# Minibinder variants against a bacterial DUF4258 domain-containing protein

Target sequence: MQHNDLLTLRAQLAKAEKEARRTPKTPPPPPAAKPVKPQREADLAGIDTRDHTLARAHARLRDAILDGHYDVRPHAVGHARAEGFLEHDILHVLMSGRVKAVYPEDRRWLVCGTFEAHGFRIPLHVVVEVHERDHWMDIVTAFVPKNPHHVISRARLAVLLRWDNEQVQHRTATPGNKPGNRSKGHWRKGA

Starting binder sequence: MSRDRLLFFLYIAQNNAKAKYPGDRAKQLELIARFKAAFLEYIATGDFSDEENFRFLNEFFAQ

Co-folded model of the target and the binder:
């Protein structure tokens, strides 16, 4: 009796894990060899990359994720479908990656890691918005970076997040000025 | 292995909690905490000697 119920639960757990690990519909591009360019200092304005700040942020991030104090916003889910990573790849980066930058005025953190697709490790950057009073975190976007060694600037991140919100509201926006799909931003191509 | 697996199922639990209690963060977190407690016992022992944890997980995944 109890043995049969245990086998059923184990089968349900295995089924849920298999469904969550399904290969994305759109495969990511293979990694391209890129020369490592120094990042311009102007692009780092308003960004804190000191090791102590990053380590403290990383510890808080892990606690919040393990306690379920987060939401994955629909915009980040949309990027997963468009860019060939899965929602659980976002969570893997949040737990196993590193906080690479803190944007103190914007209350955002950049978390950097990788996911695996087609036998390659592909860089994945995740942006978290921190709500200190609620002890809560929103995963506001995730993307495959053009240069994984660079930190997305405050200005580019703001444009990316505003563009995605406006894209939902501006379905009639002319495609000629902004490449990409009808409901998602093009930040991946311009990141 | 157990950390990635725990995280995976906690995310599934979060999605389930949001569907069951939409807009109610307190009830969602209560359900997630209950799931985490039951699931950690399962991972640690491989057994369901606690009948309430076993029933909770069975009902949780039967949906």

All structures and effects described here were predicted by computation, and none was measured.

## Binder helix 2 and the adjoining face of helix 1

The I32Y variant was predicted to gain a great deal of affinity over the start and became the reference, the design on which further swaps were made. On binder helix 2, Ile32 had only grazed target Asp67 and Gly68. Tyrosine rested against both and against target Leu66, whose backbone it hydrogen-bonded. Its longer reach and polar tip probably suited this exposed backbone, although the binder also shifted.

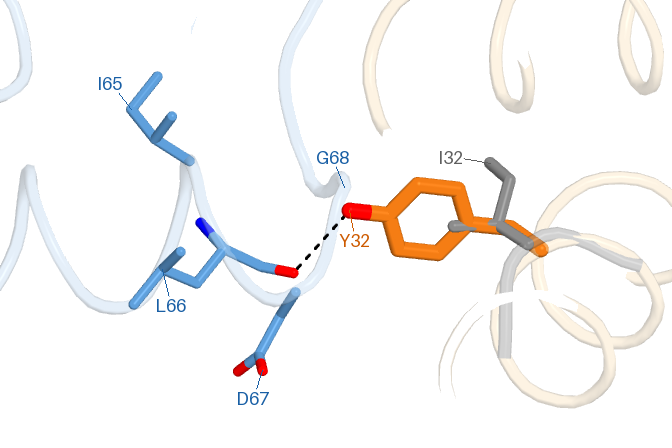
I32Y beside target Ile65, Leu66, Asp67 and Gly68, with the old side chain gray, the new one orange and target residues blue. Each close-up shows one of several predicted models, with close polar atoms joined by dashes; only those that persist from model to model count as bonds in the text.

The R3A and L29F variant probably bound far less strongly, according to the model, and was dropped. Alanine removed a positive charge near target Arg62, while Phe29 kept leucine's contact with target His69 but lost target Trp136. Relieving repulsion should help, so the poorer fit at position 29 seemed the likelier cause, though neither swap was tested alone.

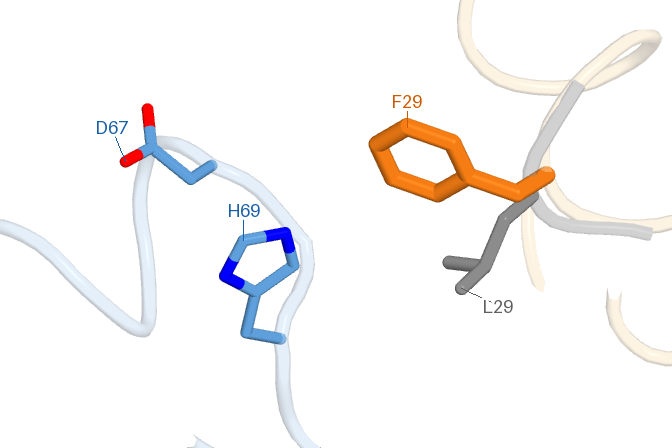
L29F with target Asp67 and His69.

The computed expectation was that L7I with Q14K strengthened binding, and both entered the reference. On helix 1, Ile7 retained the hydrophobic contacts with target Ile65, Leu91 and Met95 and added Leu66. Lys14, like glutamine, hydrogen-bonded to the backbone of target Gly68 and Tyr70. The binder moved as well, and the gain could not be assigned to either swap.

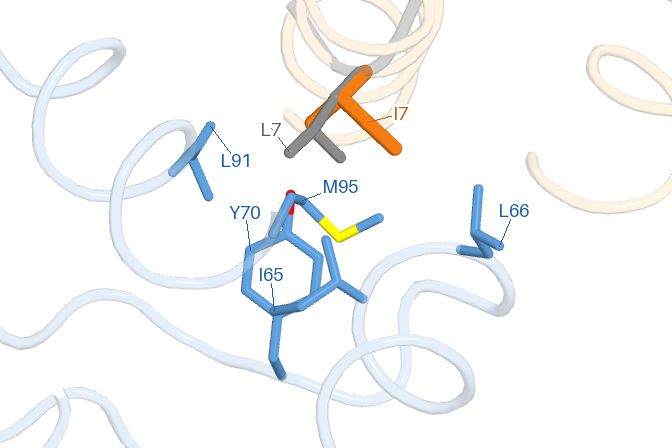
L7I among target Ile65, Leu66, Tyr70, Leu91 and Met95.

The variant combining R3F, Y32L, K36I and D50Y was predicted to lose much of the reference's affinity. It could not be placed reliably on the target. Binder Tyr32 and Lys36 had both hydrogen-bonded to the backbone of target Leu66, and Lys36 had paired with target Asp67. Leucine and isoleucine side chains can do neither, which may explain the loss.

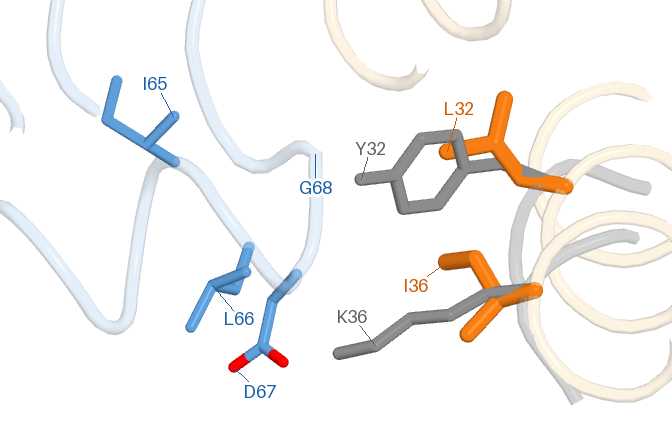
Y32L and K36I near target Ile65 through Gly68.

In the model, the K14R variant probably bound less strongly, so lysine stayed. Arginine preserved the backbone hydrogen bonds to target Gly68 and Tyr70 and even added a salt bridge to target Asp71. However, the binder shifted, drawing its Ile7 off target Ile65 and Leu66 and its Arg3 off target Met95. Fitting the bulkier side chain apparently cost more than the new bridge returned.

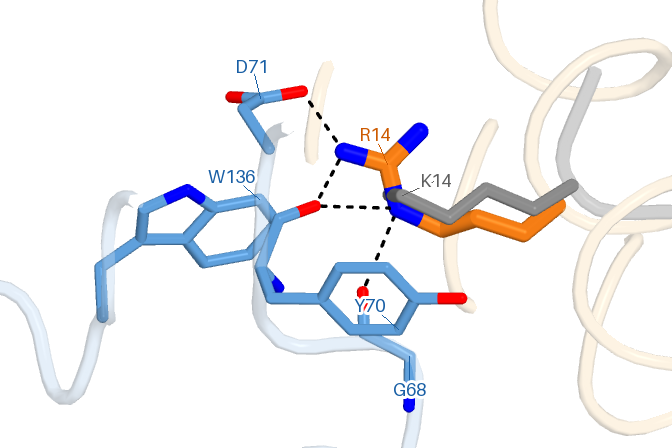
K14R with target Gly68, Tyr70, Asp71 and Trp136.

The prediction was that R25Y, Y32L, K36S and F54W together greatly weakened binding, and none was kept. No dependable bound arrangement emerged. Binder Arg25 had formed salt bridges with target Asp71 and Asp134, which tyrosine cannot replace, and the groups at positions 32 and 36 that had bonded to the target's backbone were gone too. Binder Phe54 had no stable contact to lose.

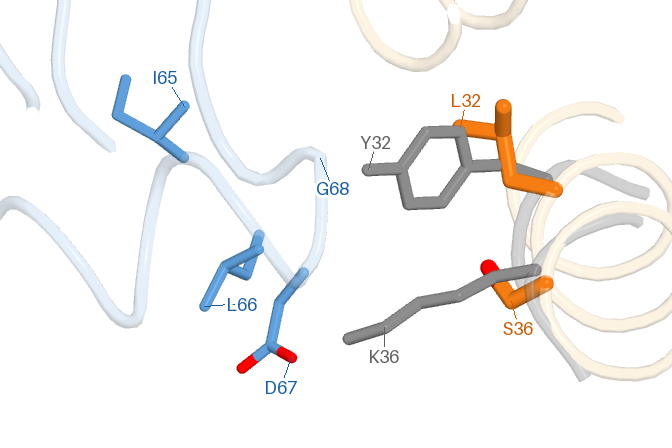
Y32L and K36S near target Ile65 through Gly68.

## The first turns of binder helices 1 and 2

The D4E, R25P, L29A and Y32A variant was predicted to fall far below the reference in affinity, and its placement was uncertain. Binder Asp4 had hydrogen-bonded to target His92, and glutamate conserved its charge. The other swaps removed helix 2 side chains that had covered target Trp136 and the stretch from Leu66 to His69, which seemed the more damaging change.

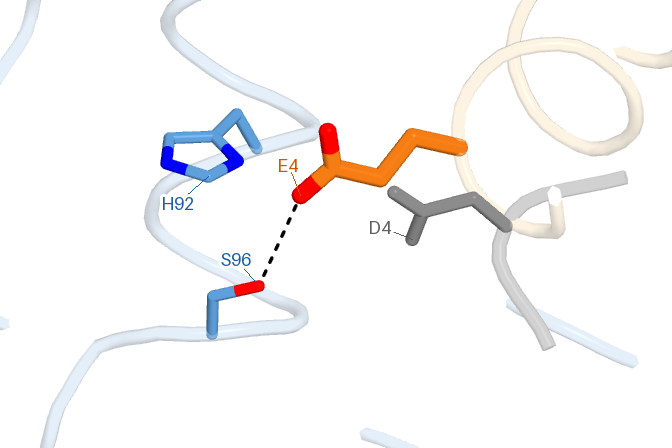
D4E beside target His92 and Ser96.

The D4E, I7L, R25P and N58R variant probably bound much less strongly, as modelled, and was set aside. Glu4 kept its hydrogen bond to target His92 and added one to Ser96, Leu7 lost target Leu66, and position 58 had no lasting contact before or after. Pro25 gave up all of arginine's contacts, with target Asp71, Asp134 and Trp136. That made it the main suspect, though it was not isolated.

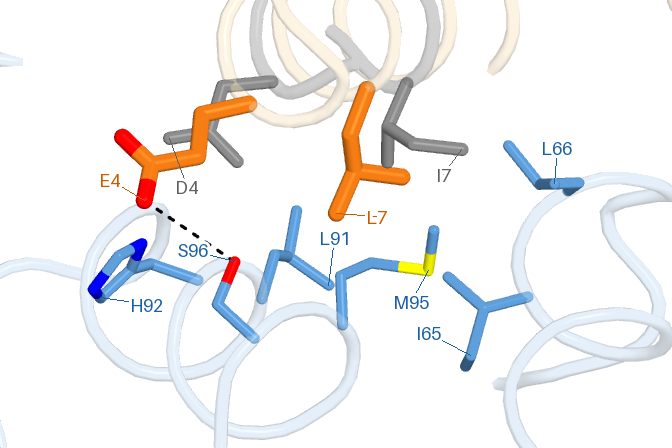
I7L and D4E with target Ile65, Leu66, Leu91, His92, Met95 and Ser96.

The calculations suggested that D4K, I7F, K14E and R55N sharply weakened binding relative to the reference, leaving no trustworthy complex. Unlike lysine, Glu14 could not donate hydrogen bonds to backbone carbonyls, and it would bring negative charge near target Asp71. Phe7 may also have crowded the patch around target Leu91, and Lys4 reversed the charge beside target His92. These effects could not be separated.

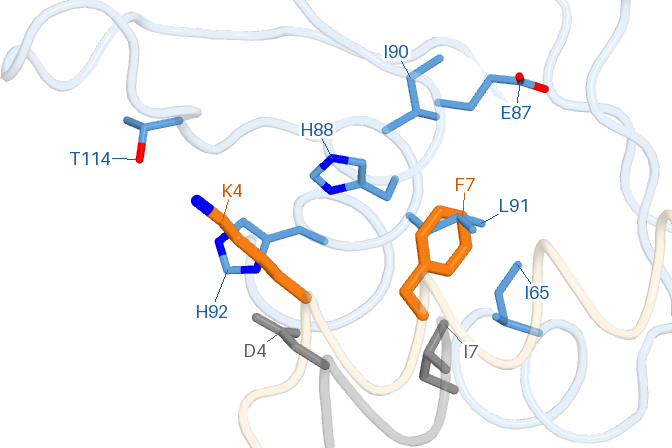
I7F and D4K near target Ile65, Glu87, His88, Leu91 and His92.

## Around the target's Gly68 loop

The K14W variant was predicted to lose a great deal of affinity, and the reference kept lysine. The model found no convincing way to seat this binder. A rigid indole was presumably too bulky for the spot where the slender lysine had reached the backbone of target Gly68 and Tyr70, in line with the smaller penalty for arginine.

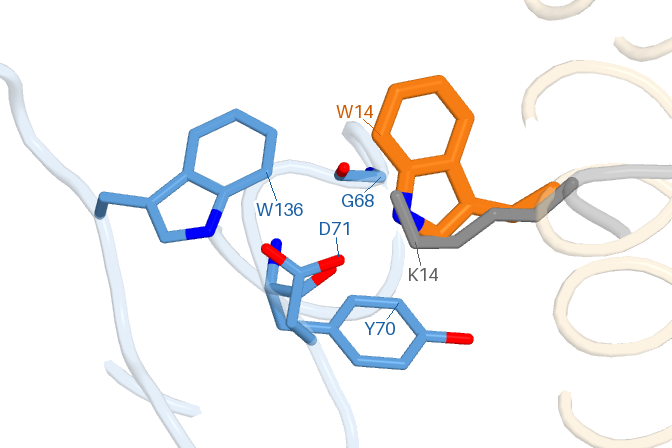
K14W with target Gly68, Tyr70, Asp71 and Trp136.

The Y32A variant probably bound less strongly than the reference, by the same calculations. Alanine lost tyrosine's hydrogen bonds to the backbone of target Ile65 and Leu66, along with its packing. The binder resettled and picked up other contacts, including a salt bridge from its Lys14 to target Asp71, but these evidently did not compensate.

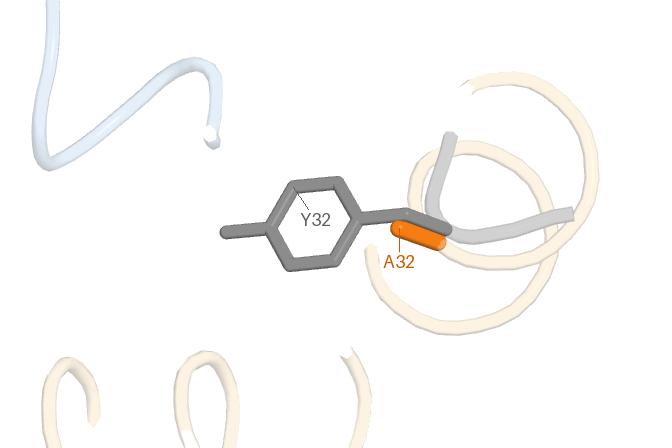
Y32A, with no target residue near enough to be drawn.

The computed expectation was that Y32V weakened binding, so Tyr32 remained. Valine made no persistent contact with the target, although the shifted binder brought its Arg5 against target Glu17 and its Phe9 against target Leu13. Taken with isoleucine and alanine, this suggested that short aliphatic side chains could not span the gap at position 32.

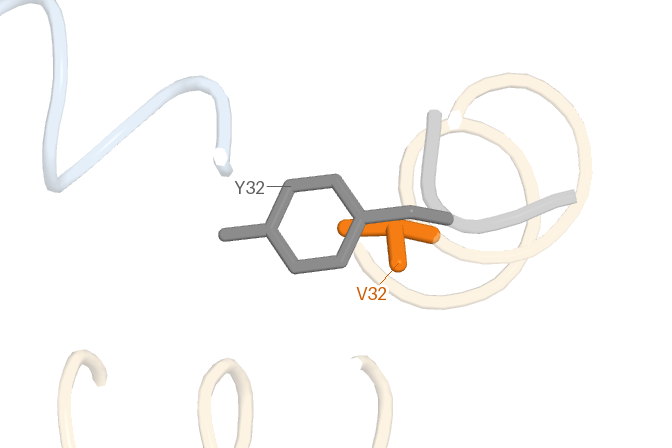
Y32V, with no target residue within drawing range.

## The target's N-terminal helix and the interface edges

The R3E, I7L, F8L and F54M variant was predicted to gain affinity and became the reference. Glu3 turned the repulsion from target Arg62 into a salt bridge. Where Phe8 had only brushed target His88, Leu8 lay against it and against target Glu17, Ala20 and Arg21. Met54 on helix 3 reached target Asp5, Leu6 and Leu9, while Leu7 gave up target Ile65 and Leu66. The binder shifted, and its Asp4 paired with target Arg21. Charge matching and flexible packing plausibly both helped, but no swap was isolated.

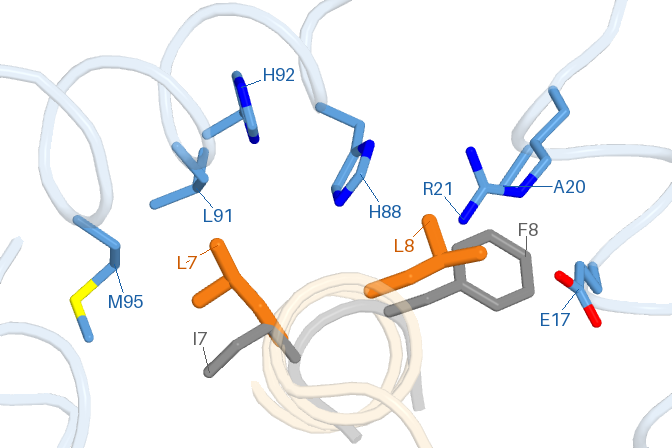
I7L and F8L with target Glu17, Ala20, Arg21, His88, Leu91 and Met95.

The R5Y variant probably bound less strongly, going by the model, and was not kept. Tyrosine still touched target Glu17 but could not reproduce arginine's salt bridge to it. Binder Asp4 and Leu8 also lost target Arg21, so the positive charge appeared to help hold this end of helix 1 in place.

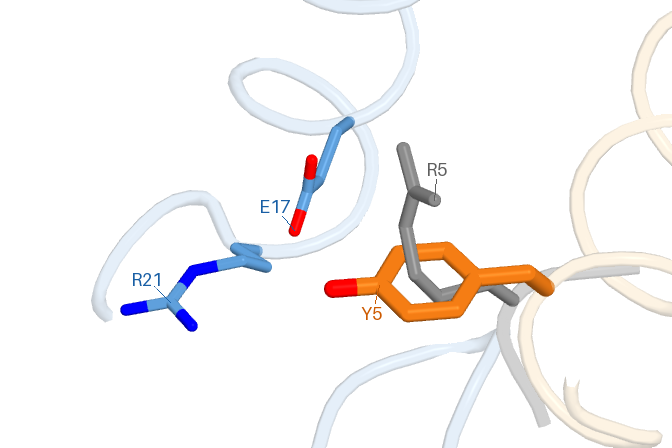
R5Y beside target Glu17 and Arg21.

The prediction was that N58R left binding about unchanged, and the reference retained asparagine. Asn58 had hydrogen-bonded to the backbone of target Asp5 and Leu9. Arginine instead formed a salt bridge with target Asp5 and, through its own backbone, a hydrogen bond to target Gln12, while binder Phe61 lost target Leu9. The gains and losses seemed to cancel.

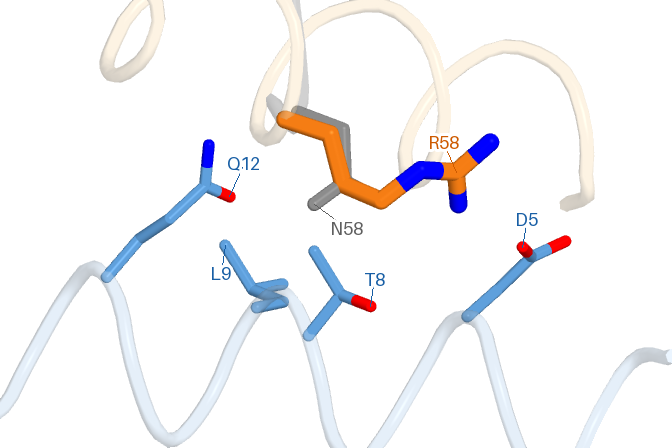
N58R with target Asp5, Thr8, Leu9 and Gln12.

The K36R and N58R variant was predicted to keep roughly the affinity of the reference, and neither swap was adopted. Arg58 behaved as it had alone. Arg36 held the salt bridge to target Asp67 but lost lysine's hydrogen bond to the backbone of target Leu66, suggesting that the charge mattered more than that bond.

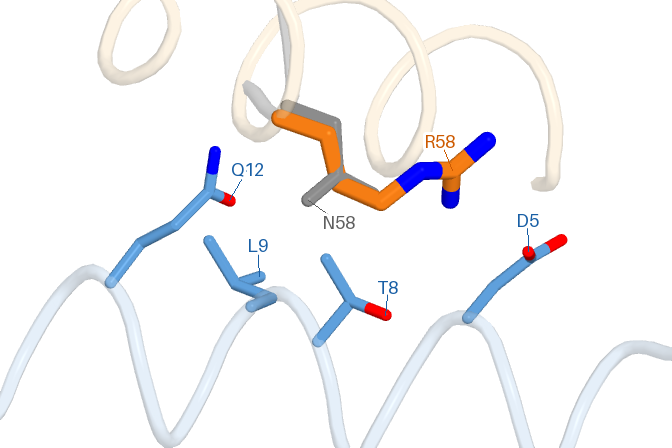
N58R in the double variant, with target Asp5, Thr8, Leu9 and Gln12.

As modelled, the R25F and Y42I variant probably bound less strongly than the reference. Phe25 lost the salt bridges to target Asp71 and Asp134 and the contact with Trp136, and merely skimmed target His186. Ile42 no longer reached target Leu9 and Leu13 as tyrosine had. Both ends of helix 2 thus lost contacts and the binder shifted, so either swap could have been responsible.

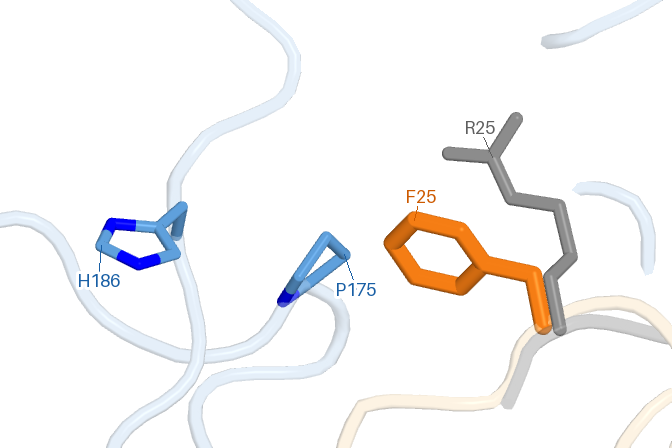
R25F near target Pro175 and His186.

The calculations suggested that F9W weakened binding, and phenylalanine stayed. Tryptophan kept the contacts with target Leu13 and Glu17 and added Ala16, but binder Asp4 lost its salt bridge to target Arg21. The larger ring may have disturbed the fit of helix 1 by more than its extra packing was worth.

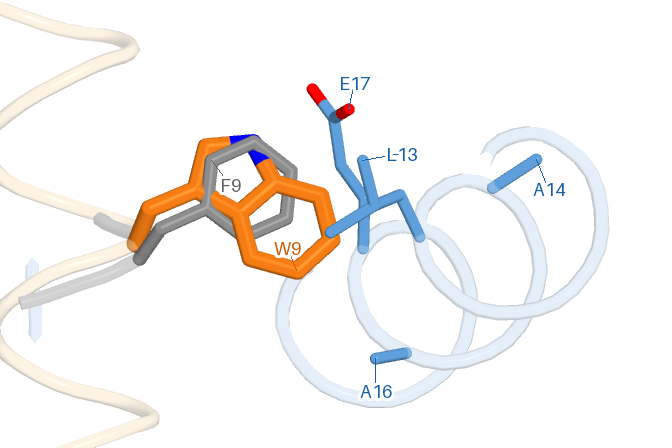
F9W with target Leu13, Ala14, Ala16 and Glu17.

## The whole interface

The best design overall carried R3E, F8L, Q14K, I32Y and F54M, with position 7 back at its original leucine. It was predicted to bind far more strongly than the start, and its interface was modelled with confidence.

Final binder sequence: MSEDRLLLFLYIAKNNAKAKYPGDRAKQLELYARFKAAFLEYIATGDFSDEENMRFLNEFFAQ

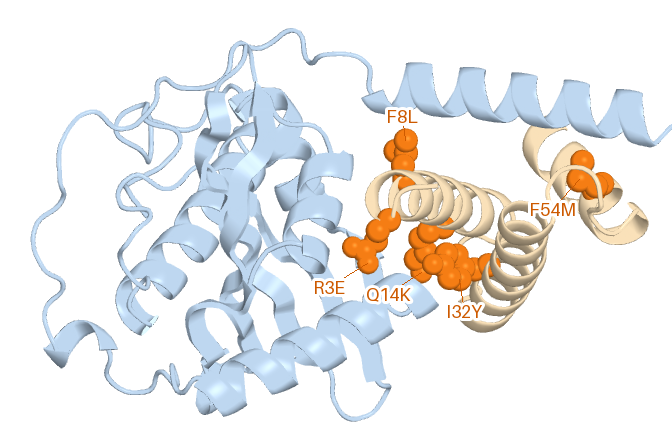
The final complex, with the target pale blue, the binder pale orange and side chains that differ from the start as orange spheres.

Around the target's Gly68 loop, the predictions favored side chains that could reach exposed backbone and donate hydrogen bonds: tyrosine at binder position 32 and a slim lysine at 14. They also favored complementary charge, with binder Arg5 at target Glu17, binder Arg25 at target Asp71 and Asp134, and lysine or arginine at binder position 36 facing target Asp67. Binder Glu3 and Asp4 met target Arg62 and Arg21, respectively. Of these charged positions, only Arg5 was tested alone.

The favored hydrophobic contacts placed binder Leu7 and Tyr11 around target Leu91, and binder Leu29 on target His69 and Trp136. Binder Leu8, Phe9, Tyr42, Met54 and Phe61 lined the target's N-terminal helix, where binder position 58 accepted asparagine or arginine.

The predictions disfavored short aliphatic residues at binder position 32, extra bulk at 9 or 14, and every variant that removed Arg5 or Arg25. Added contacts at one position did not ensure a predicted gain when others were lost elsewhere.